Scientist: Which surface of the target, 1-aminocyclopropane-1-carboxylate synthase, does this 72-residue minibinder cover?

Target: MANGSNNFKITIEALEEAYNKAAEANIKVKGLIISNPSNPLGTILDMETLKSLVTFINKRNIHLVCNEIYSSTIFKPPSFISISEIIQHLECNSDLIHIVYSLSKDMGFPGFRVGIVYSYNDAVVNCGRKMSSFGLVSSQTQHLLALMLSDDDFVGRFLGESSKRIGNRHKHFTMGLEEVEINCLLPGNAGLFCWMDLRSLLKEPTFEDEMALWHVIIKEVKLNVSPGSSFHCVEPGWFRVCFANMDDATVAVALRRIQTFVAQTKKGEALLKNKPWQKKLQRSFSSQTYDDGLMSPHMLSPHSSIPHSPLL

Starting binder: GDDDDEEVEIAIFALLAALFGIGMTPEERERLLANYGVVFVNARDKNGKPKTAEELREAARAALEALRRRRQ

This is the structural model for those sequences.
């Protein structure tokens, strides 16, 4: 299929349509939130798309919140482009732009429970500082973190090694999946997970069968995956799997269990491979407008939206 | 393992509160203050120019160091 891989790409036309639908429903859109790199896709936005996003939110005078938590997990080209690089060169109202980040992915240290909000808006920074505190991170941990972060050579080596290890694990896992005819959507180059196409394993293209498959994978394959419906994917059969925490032995066991499961399923379900819906690779995530006027053009973690599941 | 998005979700919630005046329940405020830190960094320099990515990382580091000094 020539360009099915572009189905998950954010377009200005889709953003305008979602904005207009919200307005027709008498919902005042206050902001747009994105994740770049994407969770669950593991892909990054290019320069053209980022410029278009800034232009869109400036046109509509709405806030842009960029979650960049996975930006240090790029393990192969292309290189990550932060929204901050766009702001450096594009004339825009940057008072509307905010970046969310965390150290938890960079250093891999349990207990680094510090979220970082970068804002180009002085009032937001001042207000946020009055509300925020430095949670459970101990004084000793804060001191160690400050020392490690002040050593640019150490940070560069640490992140370089981390990215290399993520990339090796990604390659190992995805190649193993290909041996059993499971493809991940487009070679992701970021994040700690990949987006598996399991549509051929559904009995019927329904979310009921997706949930049934999910339970079987949890129970029999013992691989902790998330169903695509948890990310508001509009087509059943896509699953996110976190590969980064599996060592080689765990990967080997998981792949053998997947192989056995696929072989048994194919024996019983030969017709699934020829269903017309399996050939359509174009996918757009539905845009979501939350009750507080926050619009999202791609999937978020089921627990990443505060209006739907605060502080769970 | 961990969803490891929780500190990001709390940071987004704090940002939304700062932007739109969204109230917090006492329980939500207690969780934010007790379990997670959120650091706000101005992405403009003192001249109003947008910071580069390197300057943003340095500003975050400086904010963490300043917080450490106050707690000592």
């Amino acid at each position: 299929m020539a360009n099915g891989s572009n189905n998950f790409k954010i377009t200005i036309e889709a953003l305008e349509e979602a904005y207009n639908k919200a307005a027709e429903a008498n919902i005042k859109v206050k902001g747009l939130i994105i994740s770049n790199p994407s969770n669950p896709l593991g892909t990054i936005l290019d320069m053209e798309t980022l410029k278009s996003l800034v232009t869109f939110i400036n046109k509509r005078n709405i806030h842009l919140v960029c979650n960049e938590i996975y930006s240090s997990t790029i393990f192969k080209p292309p290189s990550f482009i932060s929204i901050s690089e766009i702001i450096q060169h594009l004339e825009c109202n940057s008072d509307l732009i905010h970046i969310v980040y965390s150290l938890s992915k960079d250093m891999g240290f349990p207990g680094f429970r510090v979220g970082i909000v970068y804002s180009y808006n002085d009032a937001v920074v001042n207000c946020g500082r009055k509300m925020s505190s430095f949670g459970l991170v101990s004084s000793q941990t804060q001191h160690l973190l400050a020392l490690m972060l002040s050593d640019d050579d150490f940070v560069g080596r640490f992140l370089g090694e981390s990215s290399k290890r993520i990339g090796n694990r990604h390659k190992h896992f995805t190649m193993g999946l290909e041996e059993v005819e499971i493809n991940c959507l487009l070679p992701g180059n970021a994040g700690l997970f990949c987006w598996m196409d399991l549509r051929s394993l559904l009995k019927e293209p329904t979310f009921e069968d997706e949930m049934a498959l999910w339970h079987v994978i949890i129970k029999e394959v013992k691989l902790n995956v998330s169903p695509g419906s948890s990310f508001h994917c509009v087509e059943p059969g896509w699953f996110r799997v976190c590969f980064a925490n599996m060592d080689d032995a765990t990967v080997a066991v998981a792949l053998r269990r997947i192989q056995t499961f696929v072989a048994q399923t194919k024996k019983g379900e030969a017709l699934l491979k020829n269903k017309p819906w399996q050939k359509k690779l174009q996918r757009s995530f539905s845009s979501q407008t939350y009750d507080d006027g926050l619009m999202s053009p791609h999937m978020l973690s089921p627990h990443s939206s505060i209006p739907h599941s605060p502080l769970l | 393992g961990d969803d490891d998005d929780e500190e990001v979700e709390i940071a987004i919630f704090a940002l939304l509160a700062a932007l739109f005046g969204i109230g917090m329940t006492p329980e939500e405020r207690e969780r934010l203050l007790a379990n997670y830190g959120v650091v706000f960094v101005n992405a403009r320099d003192k001249n109003g120019k947008p910071k580069t990515a390197e300057e943003l990382r340095e500003a975050a580091r400086a904010a963490l160091e300043a917080l450490r000094r106050r707690r000592q």

Colleague: It pairs its strand with the target's Gly115 to Ser119 strand, while its helices cover largely hydrophobic patches nearby. These structures and outcomes are model predictions, so experiments might disagree.

Scientist: Call the best design so far the reference. In the first round, p.Arg71Met replaces a tail arginine hydrogen-bonded to the backbone of target Val137. Stronger binder, weaker binder, or no change?

Colleague: No change is predicted. Methionine rests against target Gln142, perhaps offsetting the lost bond.

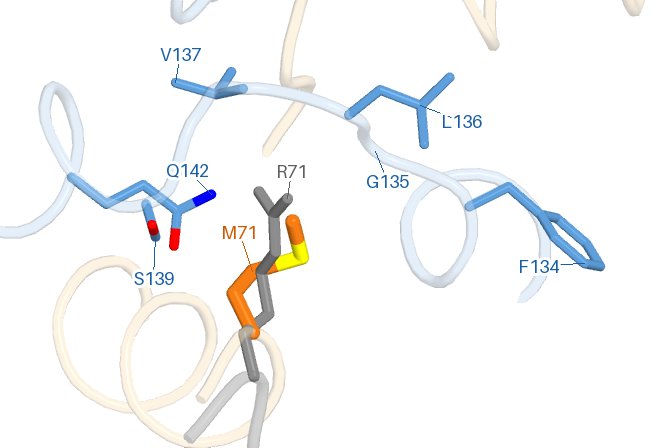
The p.Arg71Met site, with the old side chain gray, the new one orange, and target residues including Val137 and Gln142 blue. Only one of the repeated predictions is pictured each time, with dashes for its possible hydrogen bonds; the discussion ignores those that don't recur across predictions.

Scientist: Binder Leu67, in helix 3, lies against target Phe134. Does p.Leu67Arg hold on more tightly?

Colleague: Seemingly not; the modelled grip stays similar. Arginine only grazes target Ser133, Gly135 and Gln142, so the leucine contact looks dispensable.

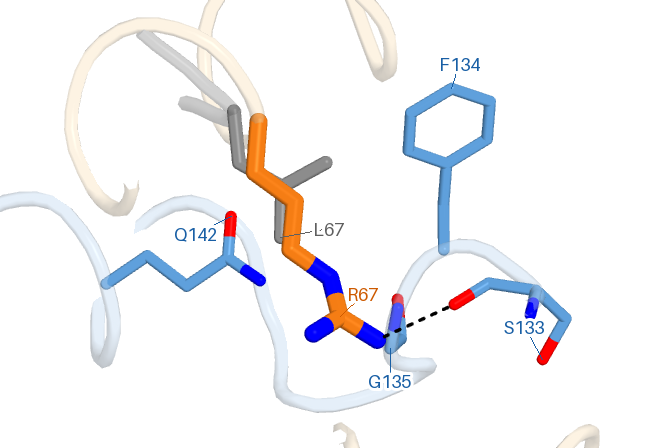
The p.Leu67Arg site with target Ser133, Phe134, Gly135 and Gln142.

Scientist: Binder Val8, in helix 1, touches target Ile69, and loop residue Ala43 meets target Ser119 and Tyr120. How does p.Val8Phe/p.Ala43Thr/p.Leu67Val, which also shortens that leucine, alter recognition?

Colleague: Predicted recognition worsens greatly. No reliable binding arrangement emerges, so contacts cannot identify a culprit.

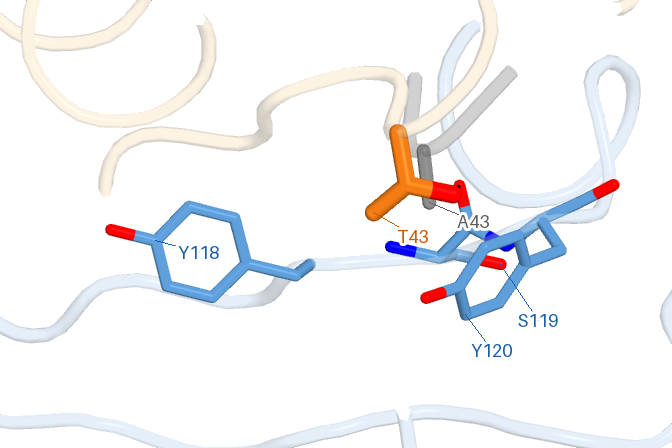
The p.Ala43Thr site with target Tyr118, Ser119 and Tyr120.

Scientist: Binder Val39, on the strand, pairs with target Gly115 and Val117 and touches Phe134. Is p.Val39Tyr stronger, weaker or unchanged?

Colleague: Essentially unchanged, by prediction. Tyrosine reaches target Val114 and hydrogen-bonds to Gln142. The backbone pairing survives and may matter more than the side chain.

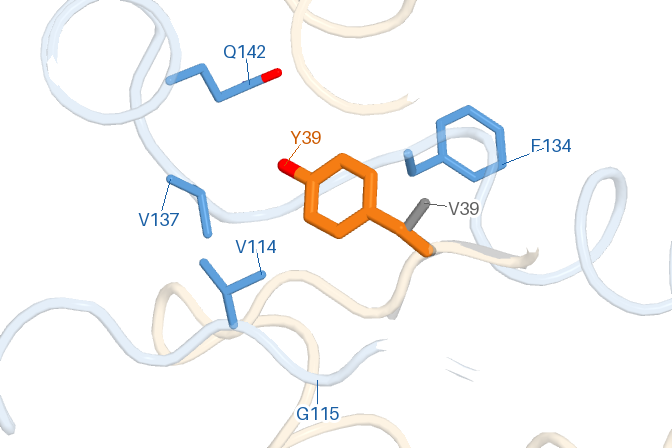
The p.Val39Tyr site with target Val114, Phe134 and Gln142.

Scientist: In helix 1, binder Glu7 hydrogen-bonds to target Ser102 and Ser104, and binder Leu15 nestles against target Val65, His98 and Val117. The binder strand's Asn42 bonds to target Asp122. Does p.Glu7Gln/p.Leu15Val/p.Asn42Glu grip more tightly?

Colleague: Seemingly not; the computed grip loosens. Gln7 finds no stable partner, Val15 keeps leucine's neighbours, and Glu42 forms a salt bridge with target Arg129 instead. The binder shifts, but the mutations' effects cannot be separated.

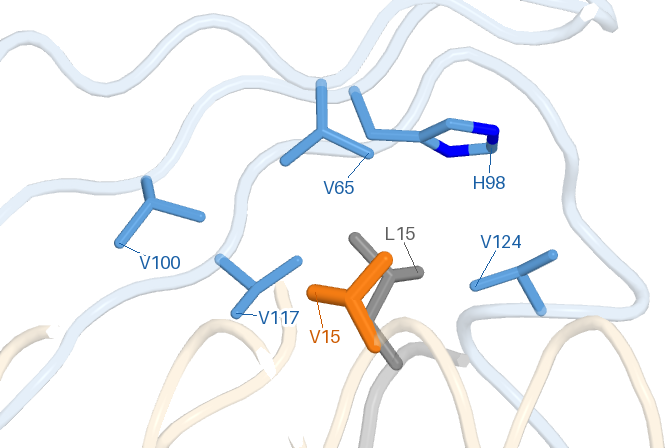
The p.Leu15Val site with target Val65, His98 and Val117.

Scientist: The binder strand's Val38 bonds through its backbone to target Ser132. How does p.Val38Ile alter recognition?

Colleague: Predicted recognition is unchanged. Isoleucine keeps that bond and reaches target Gly115, which binder Ala11 releases, possibly an even trade.

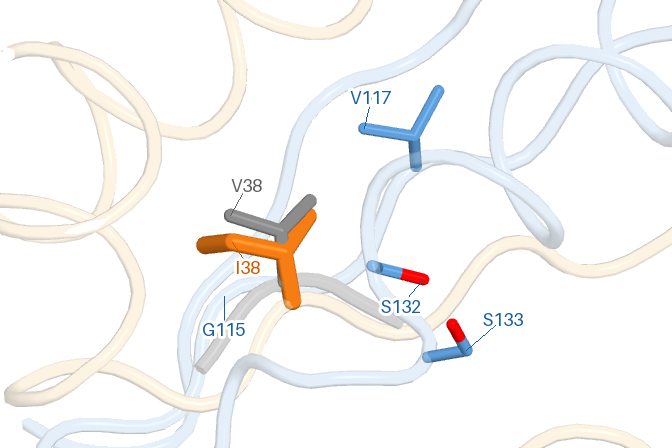
The p.Val38Ile site with target Gly115 and Ser132.

Scientist: Binder Leu33, in helix 2, skims target Met131 and Ser133; binder Arg68, in helix 3, touches target Gln142 and His143. With Ala43 changed too, where does p.Leu33His/p.Ala43Phe/p.Arg68Leu fall: stronger, weaker or unchanged?

Colleague: Weaker, by prediction. His33 meets target Phe134, Leu68 meets target Ser139, and Phe43 adds target Ser84, Ile99 and Tyr118. However, binder Pro50 loses target Ile87, Gln88 and Tyr120, so the bulky phenylalanine may displace that loop.

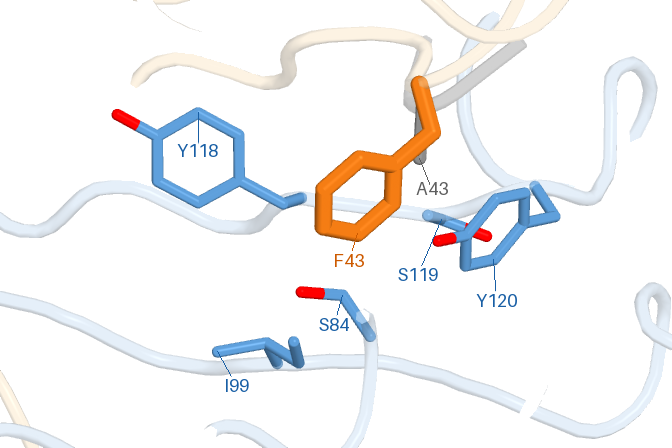
The p.Ala43Phe site with target Ser84, Ile99 and Tyr120.

Scientist: Binder Arg31, in helix 2, has no lasting target contact. Does p.Arg31Tyr hold more tightly?

Colleague: Seemingly not; the expected grip is similar, probably because tyrosine finds no partner either.

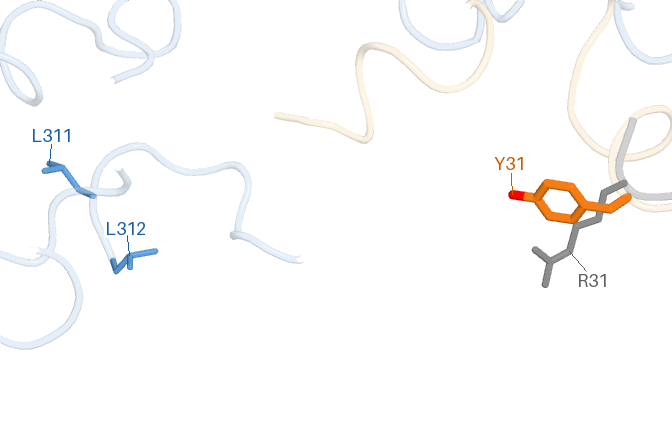
The p.Arg31Tyr site with target Leu311 and Leu312.

Scientist: How does p.Leu33His alone, replacing that lightly engaged leucine, alter recognition?

Colleague: Modelled recognition is unchanged, though histidine again meets target Phe134. That points to the other mutations in its earlier trio. The starting design remains the reference.

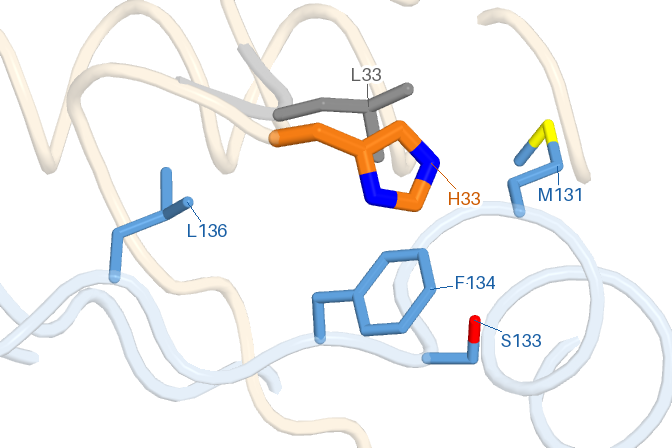
The p.Leu33His site with target Met131 and Phe134.

Scientist: In the loop after binder Leu33, Tyr36 leans on target Arg113, and Gly37 makes backbone bonds with target Arg113 and Gly115. Is p.Leu33Phe/p.Tyr36Phe/p.Gly37Pro stronger, weaker or unchanged?

Colleague: Stronger, by prediction, and it becomes the reference. Phe33 settles against target Met131 and Ser132, while Phe36 stays on target Arg113. Proline, lacking an amide hydrogen, keeps only the Gly115 bond but touches target Gly135 and Val137. Fuller packing and a stiffer loop may help, though no mutation earns sole credit.

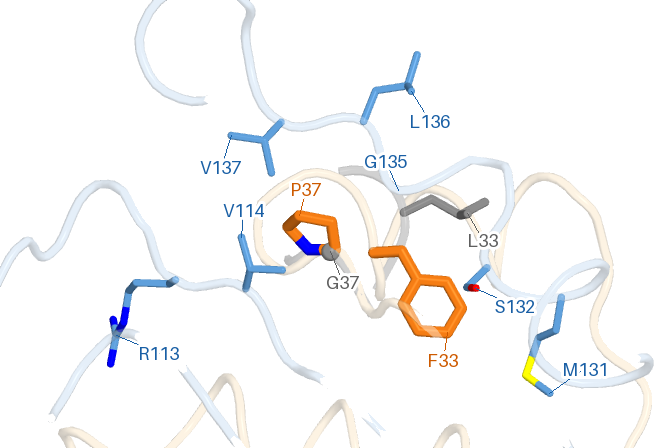
The p.Gly37Pro and p.Leu33Phe sites with target Met131, Ser132, Gly135 and Val137.

Scientist: Binder Ala14, in helix 1, brushes target Met131; binder Arg61, in helix 3, engages target Leu149 and Asp152. Does p.Ala14Val/p.Phe36Glu/p.Arg61Lys, also replacing the ring on target Arg113, hold more tightly?

Colleague: Seemingly not; the predicted grip stays similar. Val14 presses on target Met131 and Glu36 forms a salt bridge with target Arg113. Lys61 keeps its salt bridge but loses a hydrogen bond to target Leu149, so the effects may cancel.

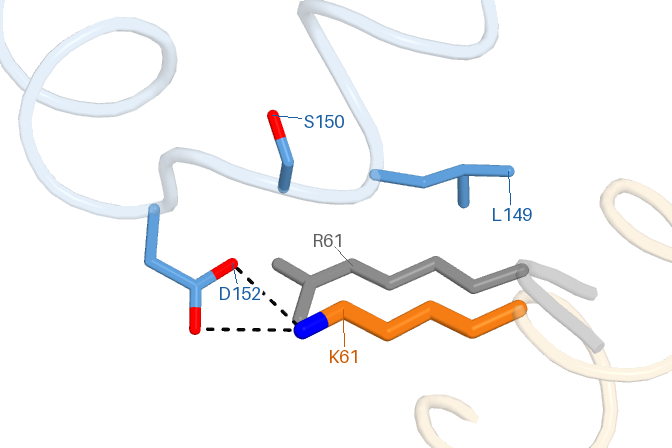
The p.Arg61Lys site with target Leu149 and Asp152.

Scientist: Back at binder Ala43, beside target Ser119 and Tyr120, how does p.Ala43Asn alone alter recognition?

Colleague: Computed recognition worsens sharply. Asparagine keeps the backbone bond and adds target Tyr118, but binder Pro50 and Lys51 lose their bonds to target Gln88. As with phenylalanine, extra bulk apparently dislodges that loop.

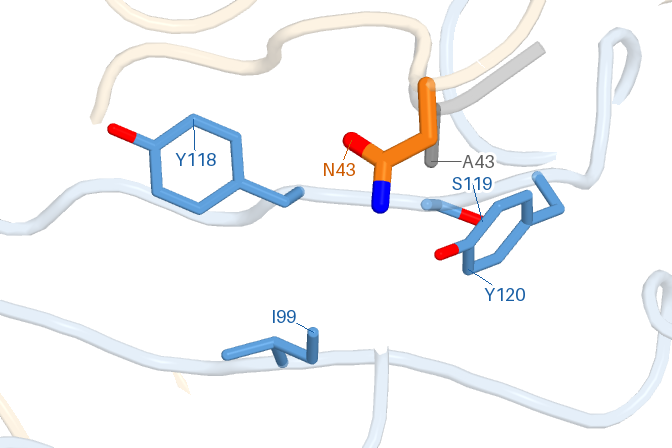
The p.Ala43Asn site with target Tyr118, Ser119 and Tyr120.

Scientist: Binder Glu7 now has a salt bridge to target Arg113 besides its serine bonds. In the binder's loop, Pro50 rests on target Ile87 and Tyr120, and Thr52 grazes target Gln88. Is p.Glu7Trp/p.Pro50Lys/p.Thr52His stronger, weaker or unchanged?

Colleague: Weaker, by prediction. Trp7 merely leans on target Arg113, Lys50 retains proline's partners, and His52 bonds to target Glu85. Tryptophan's bulk or a floppier loop could be responsible.

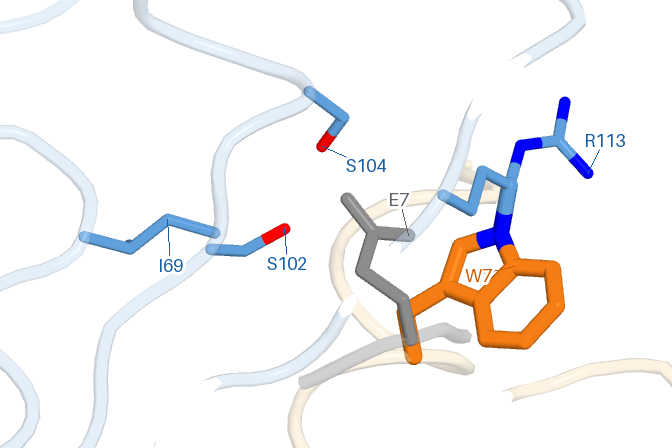
The p.Glu7Trp site with target Ser102, Ser104 and Arg113.

Scientist: Does p.Glu7Ala, replacing that same glutamate, hold more tightly?

Colleague: Seemingly yes; the modelled grip tightens, making this the reference. Alanine touches only target Arg113, while binder helix 3 gains contacts with target Leu145 and Val137. Perhaps burying glutamate costs more than its bonds repay, and a small residue fits where glutamine and tryptophan may not.

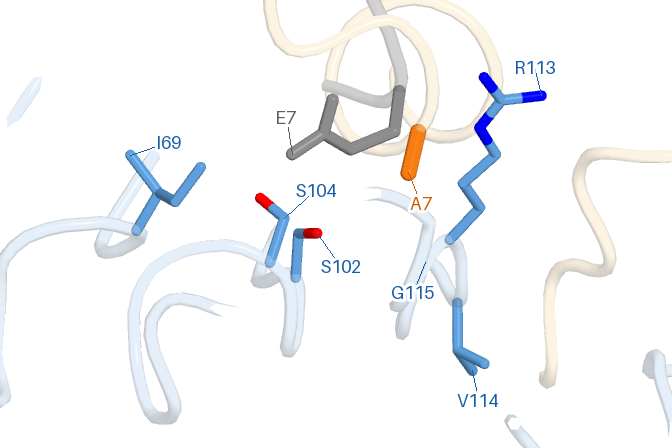
The p.Glu7Ala site with target Ser102, Ser104 and Arg113.

Scientist: Across the binder's three helices, Ala18 touches target Val124 and Cys127, Ala34 skims target Leu136, and Leu64 sits among target Leu103, Ile116, Leu145 and Leu149. How does p.Ala18Val/p.Ala34Gly/p.Leu64Val alter recognition?

Colleague: Predicted recognition worsens greatly, and the binder shifts. Val18 adds target Met131, Gly34 grazes target Phe134, and Val64 no longer reaches target Leu103 or Ile116. An underfilled pocket, crowding or a helix loosened by glycine could each contribute.

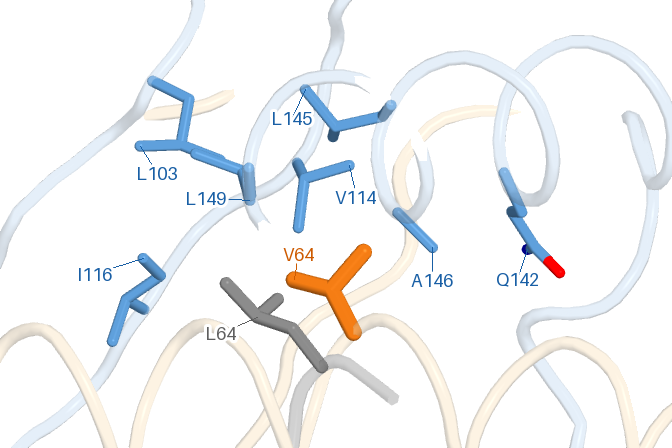
The p.Leu64Val site with target Leu103, Ile116, Leu145 and Leu149.

Scientist: Which design is best overall?

Colleague: The one carrying p.Glu7Ala/p.Leu33Phe/p.Tyr36Phe/p.Gly37Pro, predicted to be far better than the start: GDDDDEAVEIAIFALLAALFGIGMTPEERERLFANFPVVFVNARDKNGKPKTAEELREAARAALEALRRRRQ

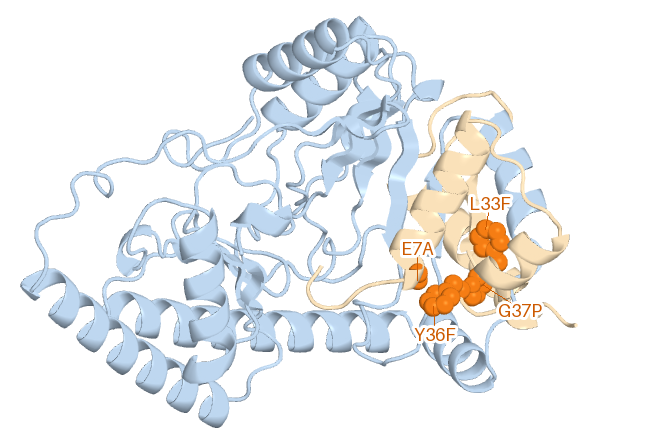
The final complex, with the target pale blue, the binder pale orange and the mutated side chains as orange spheres.

Scientist: What does this target want from a binder?

Colleague: The predictions favor backbone pairing from binder Pro37 to Ala43 along target Gly115 to Ser119, flanked by hydrophobic binder residues such as Leu15, Leu19, Phe40 and Leu64. They favor alanine at binder positions 7 and 43, and Phe33, Phe36 and Pro37 as a set. Binder positions 31, 38, 39, 67 and 71 tolerate the single mutations tried, without benefit.

They argue against enlarging binder Ala43 or pulling the Pro50 loop from target Gln88 and, less certainly because other mutations came along, against shortening binder Leu15 or Leu64.